The target was a bacterial DinB-like domain-containing protein.

Target sequence: MGSTCARCGGARRRTPDRTDGPIGTPGKRRELMSGRAEELARRFEQANGELIKAVESCSDEQWRKTCSGEQWSVGVTAHHVAVSYGPIAGLVQALATGQRVPPLTSDMLDAGNAEHARQFAGCTKRETVDLLRGGGQAAASTVRGLSDEHLDNGAELPLMGGQRVSAGRIVEMGLIGHPTSHLESIRAAL

Starting minibinder sequence: QSPKEEFRELLRFFKSLINVAKKLGNEDAVKYLESIMSKAAEKFIKDHGISEEEVRKIIEEVLA

In silico complex, binder last:
């Protein structure tokens, strides 16, 4: 497969003379799915699936072991990932559509995550698996709805030190990398 | 943009996520988001010195 087959002459401006044809049924046309978005969604589903398998295989004793980096139990660590999918997908959507991003910093997240760890110290495997499945399905659906342009849109993020980060990169880091990294910690604690 | 407007946007962002979590019946996600929102709001208010009266008005406006 050749790398590129670019031809000079692609600068011609097209007129949009086919734009306002009769409006058909009010139902939405099926949008073309982005191959990049589909691949990212599948990678996320694979990462989430591996975490679900690990959680389902935990004994009650293993569930209570401490992940050394997080200083949370295996259970709290998995539950933290489960509840994070919605907020991360929300940030992805905001970046993708050019919406104003919240002035959220890493210190704010750290404080909230510490509170989560205290509040959910008693979380159960069944509840956590249900959240991973439901939250995962919703987040994957969000990713699949993104166009290539959406994936390339970004903004400067205080939680990234003010660096510009694209929606696609947040999917890679926040939806795919995040559960993968915590799963590594869980496995090391088992 | 003024600190008060940034504070409103912070709360609106969390409210929209909380509403989605509620619609999905995900009570643990609601509690998680409320915890994050509470801690983020606390820090933002302290860092920018928004008055208690104005904080109360904005919270009522956005989260009602």
């Amino acid at each position: 497969m050749g790398s590129t087959c670019a031809r000079c002459g692609g600068a011609r401006r097209r007129t949009p003379d086919r734009t306002d044809g009769p409006i058909g049924t009010p139902g939405k046309r099926r949008e073309l799915m982005s191959g990049r978005a589909e691949e990212l969604a599948r990678r996320f589903e694979q990462a989430n699936g591996e975490l679900i398998k690990a959680v389902e295989s935990c004994s009650d004793e293993q569930w209570r072991k401490t992940c050394s980096g997080e200083q949370w139990s295996v259970g709290v660590t998995a539950h933290h990932v489960a509840v994070s999918y919605g907020p991360i997908a929300g940030l992805v959507q905001a970046l993708a559509t050019g919406q104003r991003v919240p002035p959220l910093t890493s210190d704010m997240l750290d404080a909230g995550n510490a509170e989560h760890a205290r509040q959910f110290a008693g979380c159960t495997k069944r509840e956590t698996v249900d959240l991973l499945r439901g939250g995962g399905q919703a987040a994957a659906s969000t990713v699949r709805g993104l166009s290539d342009e959406h994936l390339d849109n970004g903004a400067e993020l205080p939680l990234m030190g003010g660096q510009r980060v694209s929606a696609g990169r947040i999917v890679e880091m926040g939806l795919i990398g995040h559960p993968t990294s915590h799963l590594e910690s869980i496995r090391a604690a088992l | 943009q003024s600190p008060k407007e940034e504070f409103r946007e912070l709360l609106r962002f969390f409210k929209s996520l909380i509403n989605v979590a509620k619609k999905l019946g995900n009570e643990d996600a609601v509690k998680y988001l409320e915890s994050i929102m509470s801690k983020a709001a606390e820090k933002f208010i302290k860092d920018h010195g928004i008055s208690e009266e104005e904080v109360r008005k904005i919270i009522e406006e956005v989260l009602a």

All structures and binding changes described here were computed rather than measured.

The L17F/S35R variant was predicted to bind far less avidly than the starting design, and could not be placed reliably on the target. In the parent, L17 of the first helix lay against target P87, while S35 of the second touched target E115 and hydrogen-bonded to Q119. Both replacements were larger, so crowding at either site was a possible cause.

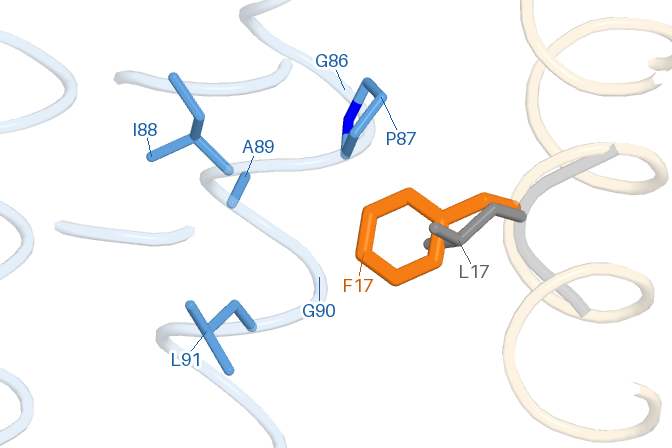
L17F overlaid on the parent's pose near target P87, G90 and L91, with the old side chain in gray, the new in orange and target residues in blue. In every panel, a dashed line is a polar contact in that particular model; the text counts only contacts that most of the models share.

With K23D/Y32W, predicted binding was much poorer, again without a well-defined complex. Binder K23 had no consistent target partner, but Y32 lay among target V83, P87 and H116 and hydrogen-bonded to N113. Tryptophan, with a wider ring and no hydroxyl, may have fitted badly, although the charge reversal at position 23 could not be excluded.

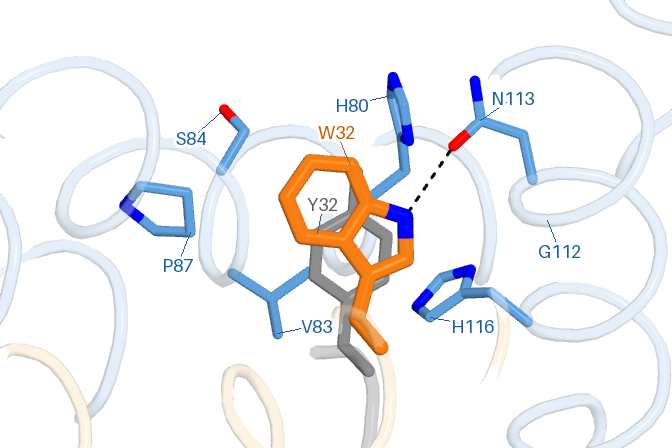
Y32W beside target V83, P87, N113 and H116.

The D28I/Y32M variant performed far worse than the parent in the prediction, and its binding mode was uncertain. Binder D28 had hydrogen-bonded to target H79 and touched F120 and L131, although it sat close to the like charge of E127. The edits removed that repulsion, but also the polar groups that bonded to target H79 and N113. Their separate effects were unresolved.

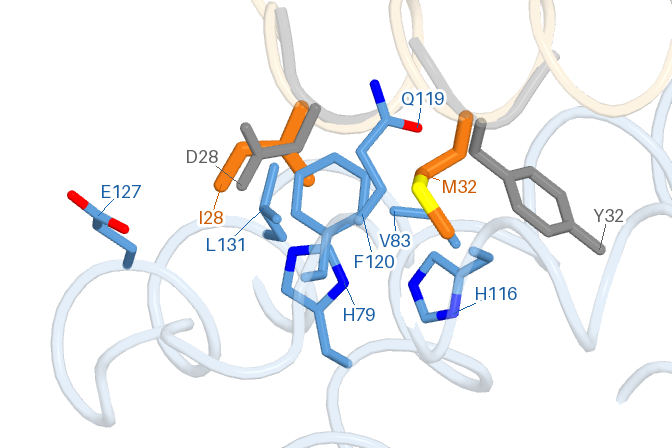
D28I and Y32M overlaid on the parent's pose near target H79, V83, H116 and F120.

A21V/A29V helped predicted binding, and the variant became the parent. Binder A29 had only grazed target V83, whereas valine reached both V83 and P87, a nonpolar surface suited to its methyl groups. Position 21 made no regular contact before or after. Elsewhere, binder I36 gained target L109 and binder Q1 stopped packing against R100. Added hydrophobic contact plausibly contributed, but neither edit was tested alone.

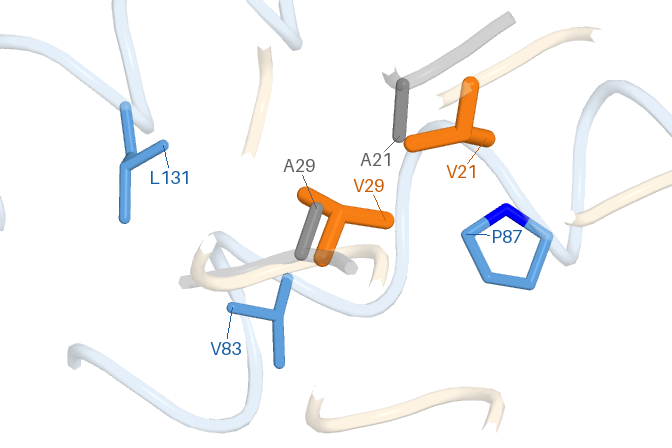
A21V and A29V near target V83, P87 and L131.

As a result of F13V/F14Y/S35H/K43Y, much of the predicted affinity was lost, and no dependable pose emerged. Binder F13 and F14 had rested on target loop residues P102 and L104, respectively. Binder S35 had bonded to target Q119, and K43 had lain along target D107 and M108. The edits shrank one hydrophobic side chain, added a hydroxyl to another and introduced rings at the remaining sites, too many changes to assign a cause.

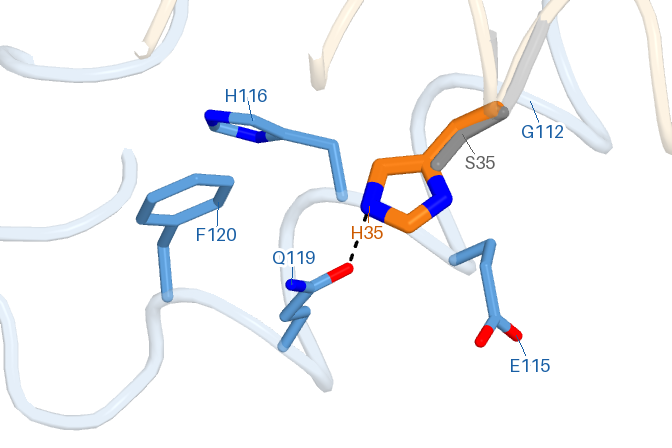
S35H near target E115, H116 and Q119.

The predicted effect of K31I was favorable, and the edit was kept. Both lysine and isoleucine at this site in the second helix touched target F120, so the gain came with no new partner. Isoleucine probably offered the aromatic ring a better nonpolar surface than a flexible, charged lysine did.

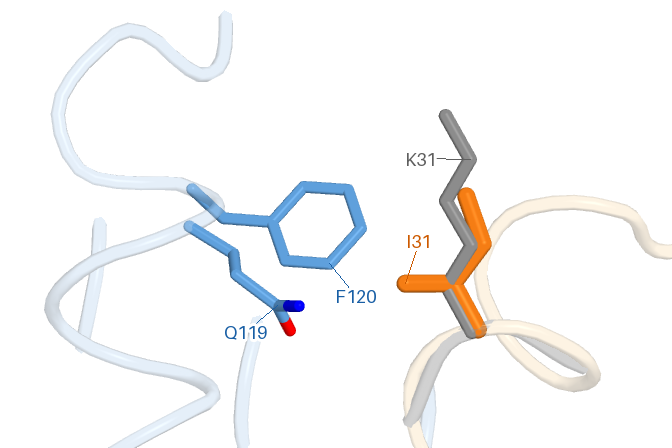
K31I beside target Q119 and F120.

The Y32M variant was expected to bind far less avidly than the parent, and had no credible placement. Methionine could supply neither the ring that had met target V83, P87 and H116 nor the hydroxyl for bonding to N113. In this parent, with valine at 29 and serine at 35, the tyrosine appeared to be an important support.

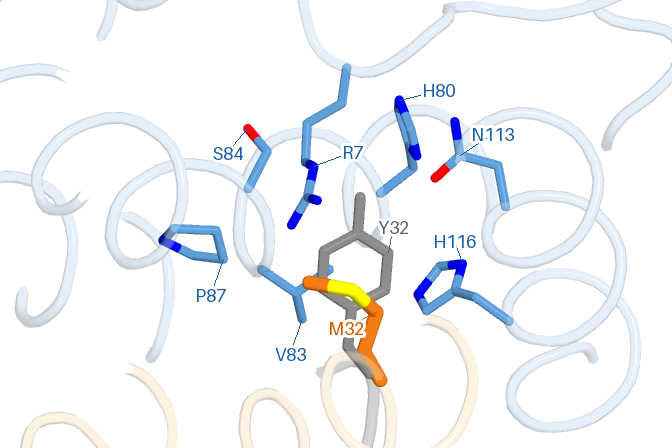
Y32M among target V83, P87, N113 and H116.

With V29A/Y32M/S35A/K43E, binding was predicted to be better, and all four edits were carried forward. Binder M32 now lay on target V83 and G112, without the bond to N113, and the restored A29 covered V83 and P87 as valine had. Binder A35 kept target E115 but gave up the bond to Q119, while E43 kept target M108 despite the like charge of nearby D107. On the first helix, V21 reached target G86 and F13 reached V101.

Because Y32M alone had been so damaging in the prediction, its effect evidently depended on the accompanying edits. The smaller residue at 29 and the helix-favoring alanine at 35 may have let the binder settle differently, but no single edit could be credited.

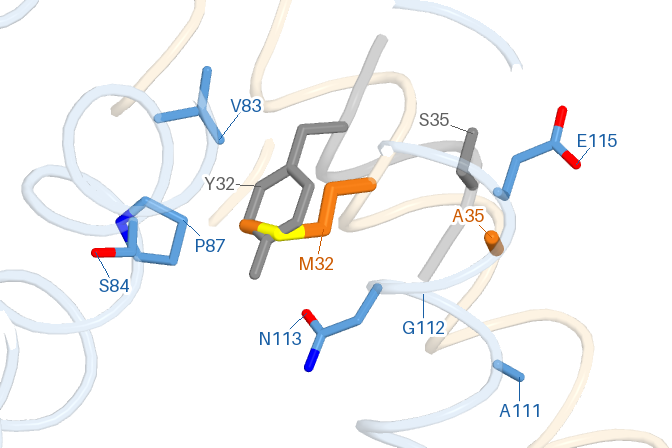
Y32M and S35A near target V83, G112, N113 and E115.

The F13Y/A29R variant performed far worse than the parent in the model, which found no convincing complex. Binder F13 had contacted target V101 and P102, and A29 had faced target V83 and P87. Both edits put polar groups against nonpolar surfaces, where shedding water is costly, and arginine also demanded much more room. Either could have been responsible.

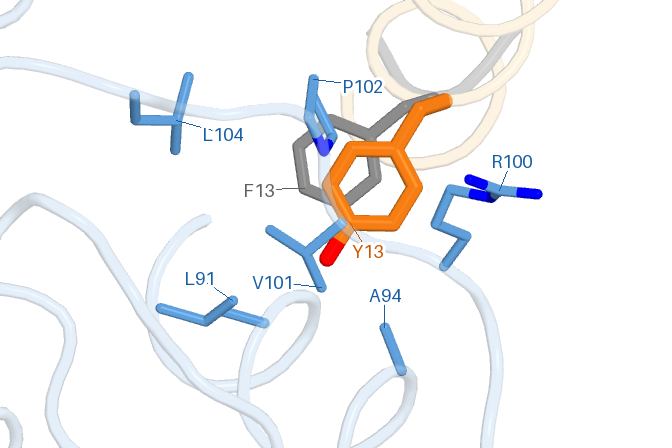
F13Y overlaid on the parent's pose near target L91, V101 and P102.

K39M severely hindered predicted binding and left the pose undetermined. Binder K39 had run alongside target M108 and A111, contacts that methionine might have been expected to preserve, so packing did not explain the result. The positive charge may have mattered near the acidic target D107 and binder E43, although lysine had formed no salt bridge to the target.

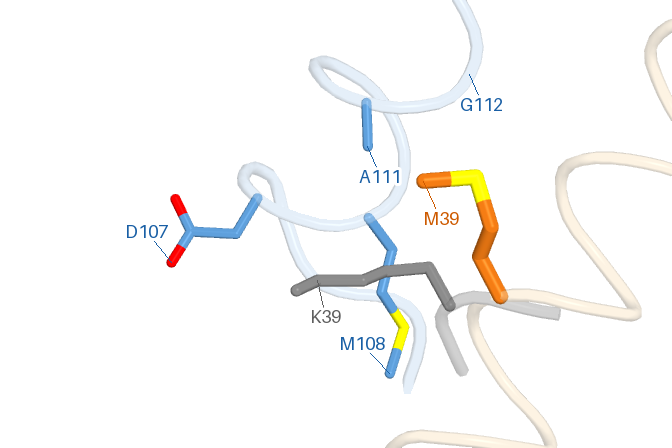
K39M near target D107, M108 and A111.

Through S16Y/D28P, predicted affinity was gained, and this variant became the parent. Binder S16 had made no lasting contact, whereas Y16 lay on target G90 and hydrogen-bonded to its backbone, which glycine leaves accessible. Binder P28 gave up the aspartate's bond to target H79 and its contact with L131, but kept H79 and F120 and added V83. Proline suited this largely nonpolar patch and is often tolerated at the start of a helix.

Elsewhere, binder L10 reached target M108, F13 reached L91 and E43 bonded to T105, while A29 lost V83. The benefit could not be divided between the two edits.

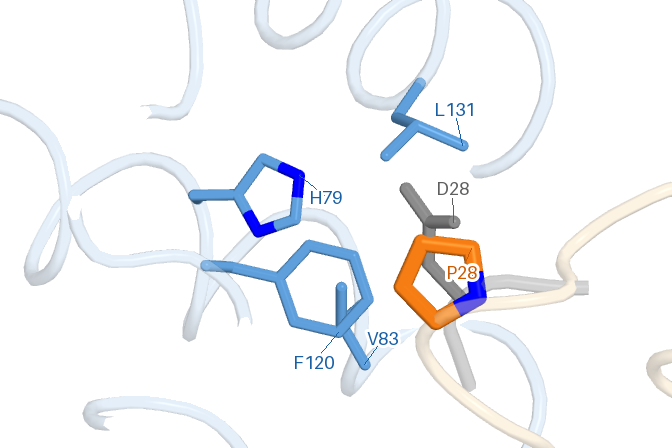
D28P beside target H79, V83 and F120.

In a word, the prediction for N26F/M32N was worse. Binder N26, in the loop between the helices, had hydrogen-bonded to the backbone of target V83; phenylalanine could not, and touched G135 instead. Binder N32 bonded to target N113 and the G112 backbone but lacked the methionine's contact with V83, and P28 lost target H79. The new hydrogen bonds apparently did not compensate for these losses.

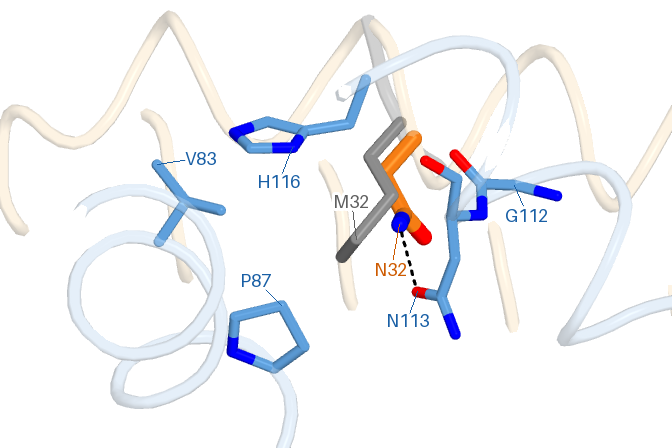
M32N near target V83, G112 and N113.

The V20F/V21A variant was predicted to bind less avidly than the parent. Binder V20 had scarcely reached target G86, whereas F20 spread over A89, G90 and Q93. However, A21 lost the valine's hold on target G86 and P87, binder L17 left P87, and F13 left L91. New contact at the edge may have come at the expense of more central packing.

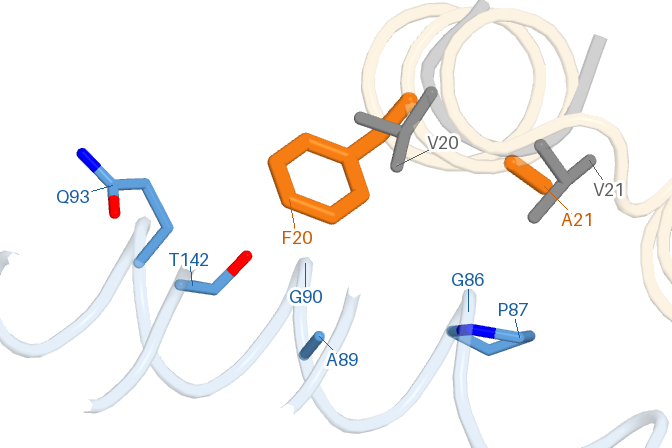
V20F and V21A near target G86, P87, A89, G90 and Q93.

With F13W/V21L/I31R/F44M, modelled binding was much poorer. Binder W13 kept target L91 and P102 but exchanged V101 for G90 and A94, while Y16 and L17 both lost G90, suggesting that the larger ring had displaced them. Binder R31 retained target Q119 but lost F120, consistent with the earlier preference for isoleucine over a charged residue. Binder L21 kept the valine's partners, and position 44 stayed off the target. Individual contributions remained uncertain.

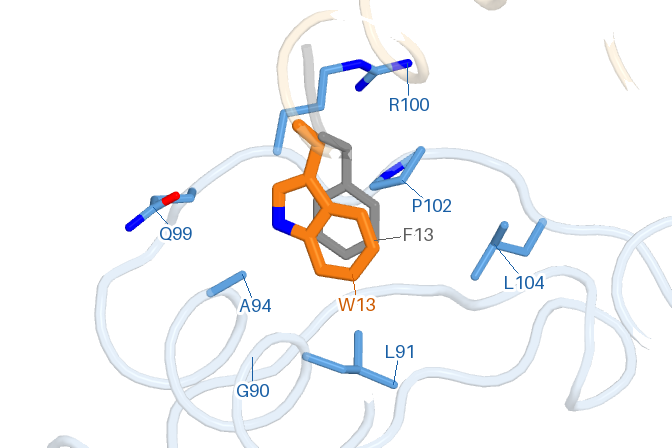
W13, from F13W, near target G90, L91, A94 and P102.

The K39I/E43S variant was predicted to perform worse than the parent. Binder I39 retained target A111 but not D107 or M108. Serine at 43 relieved the repulsion from target D107, yet lost both the bond to T105 and the contact with M108, and binder I36 lost target L109. The shorter side chains seemed to loosen this end of the helix, and removing the lysine again accompanied a predicted loss.

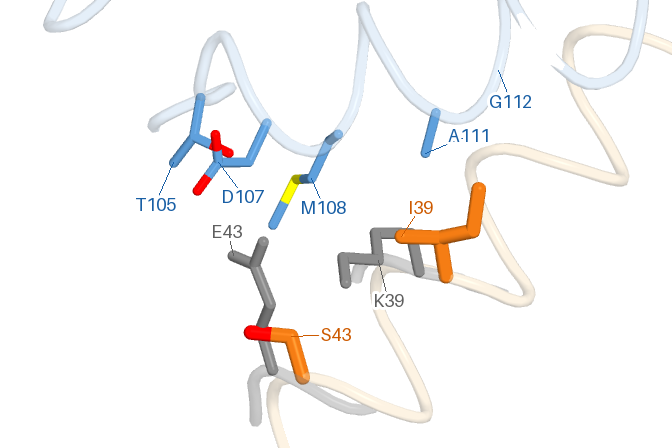
K39I and E43S near target T105, D107, M108 and A111.

F13L/E43D was about neutral for predicted binding, and the parent was retained. Binder L13 kept target V101 and P102 and traded L91 for R100, while binder L17 moved from P87 to L91. The shorter D43 lost the bond to target T105 and only brushed M108, but no longer sat close to D107. Repacking and reduced repulsion may have offset the losses.

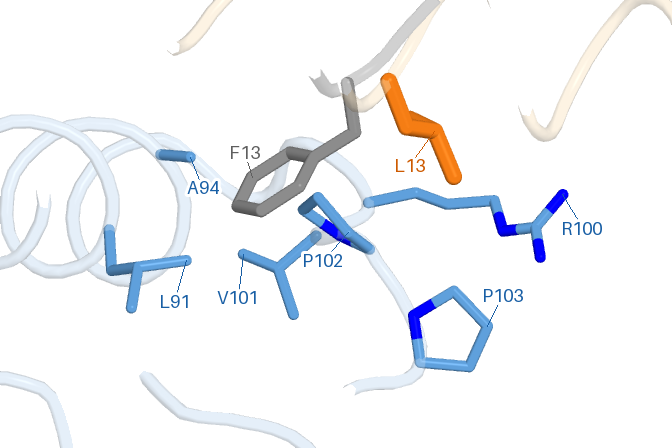
F13L near target L91, R100, V101 and P102.

The best design overall was therefore the one produced by S16Y/D28P. It differed from the start by S16Y/A21V/D28P/K31I/Y32M/S35A/K43E, had a confidently modelled interface and was predicted to bind far better.

Final sequence: QSPKEEFRELLRFFKYLINVVKKLGNEPAVIMLEAIMSKAAEEFIKDHGISEEEVRKIIEEVLA

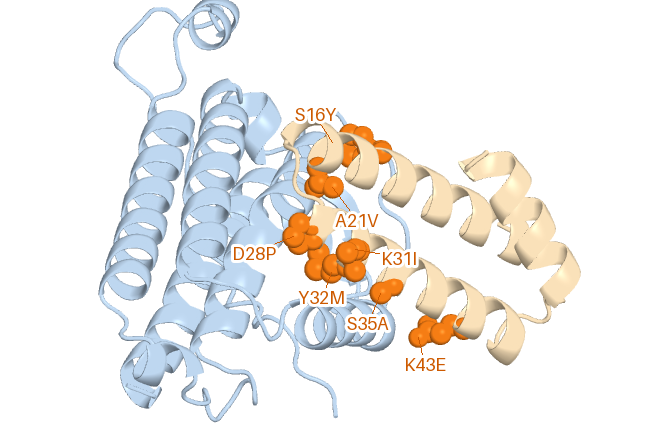
The final complex, with the target in pale blue, the binder in pale orange and side chains differing from the start as orange spheres.

The predictions favored a mainly hydrophobic interface built from both binder helices. On the first, L10, F13 and F14 covered the target loop from V101 to L104, with phenylalanine or leucine acceptable at 13, while L17 and V21 met target G86, P87 and G90. On the second, P28, a small A29, I31 and M32 covered target H79, V83, P87 and F120, and I36 and A40 met M108. Methionine at 32 was favored only together with the V29A/S35A/K43E edits. Polar support came from binder Y16 and N26, which bonded to the target backbone, a salt bridge from binder E9 to target R100, and lysine at 39. The bond from binder E43 to target T105 appeared dispensable.

The predictions argued against nonpolar replacements for binder K39 and against a positive charge at 31, facing target F120. Less certainly, because these edits came in combinations, they disfavored large residues at 29 and 35, valine, tyrosine or tryptophan at 13, phenylalanine at 17, alanine at 21 in place of a well-packed valine, and exchanging the packing of M32 for hydrogen bonds.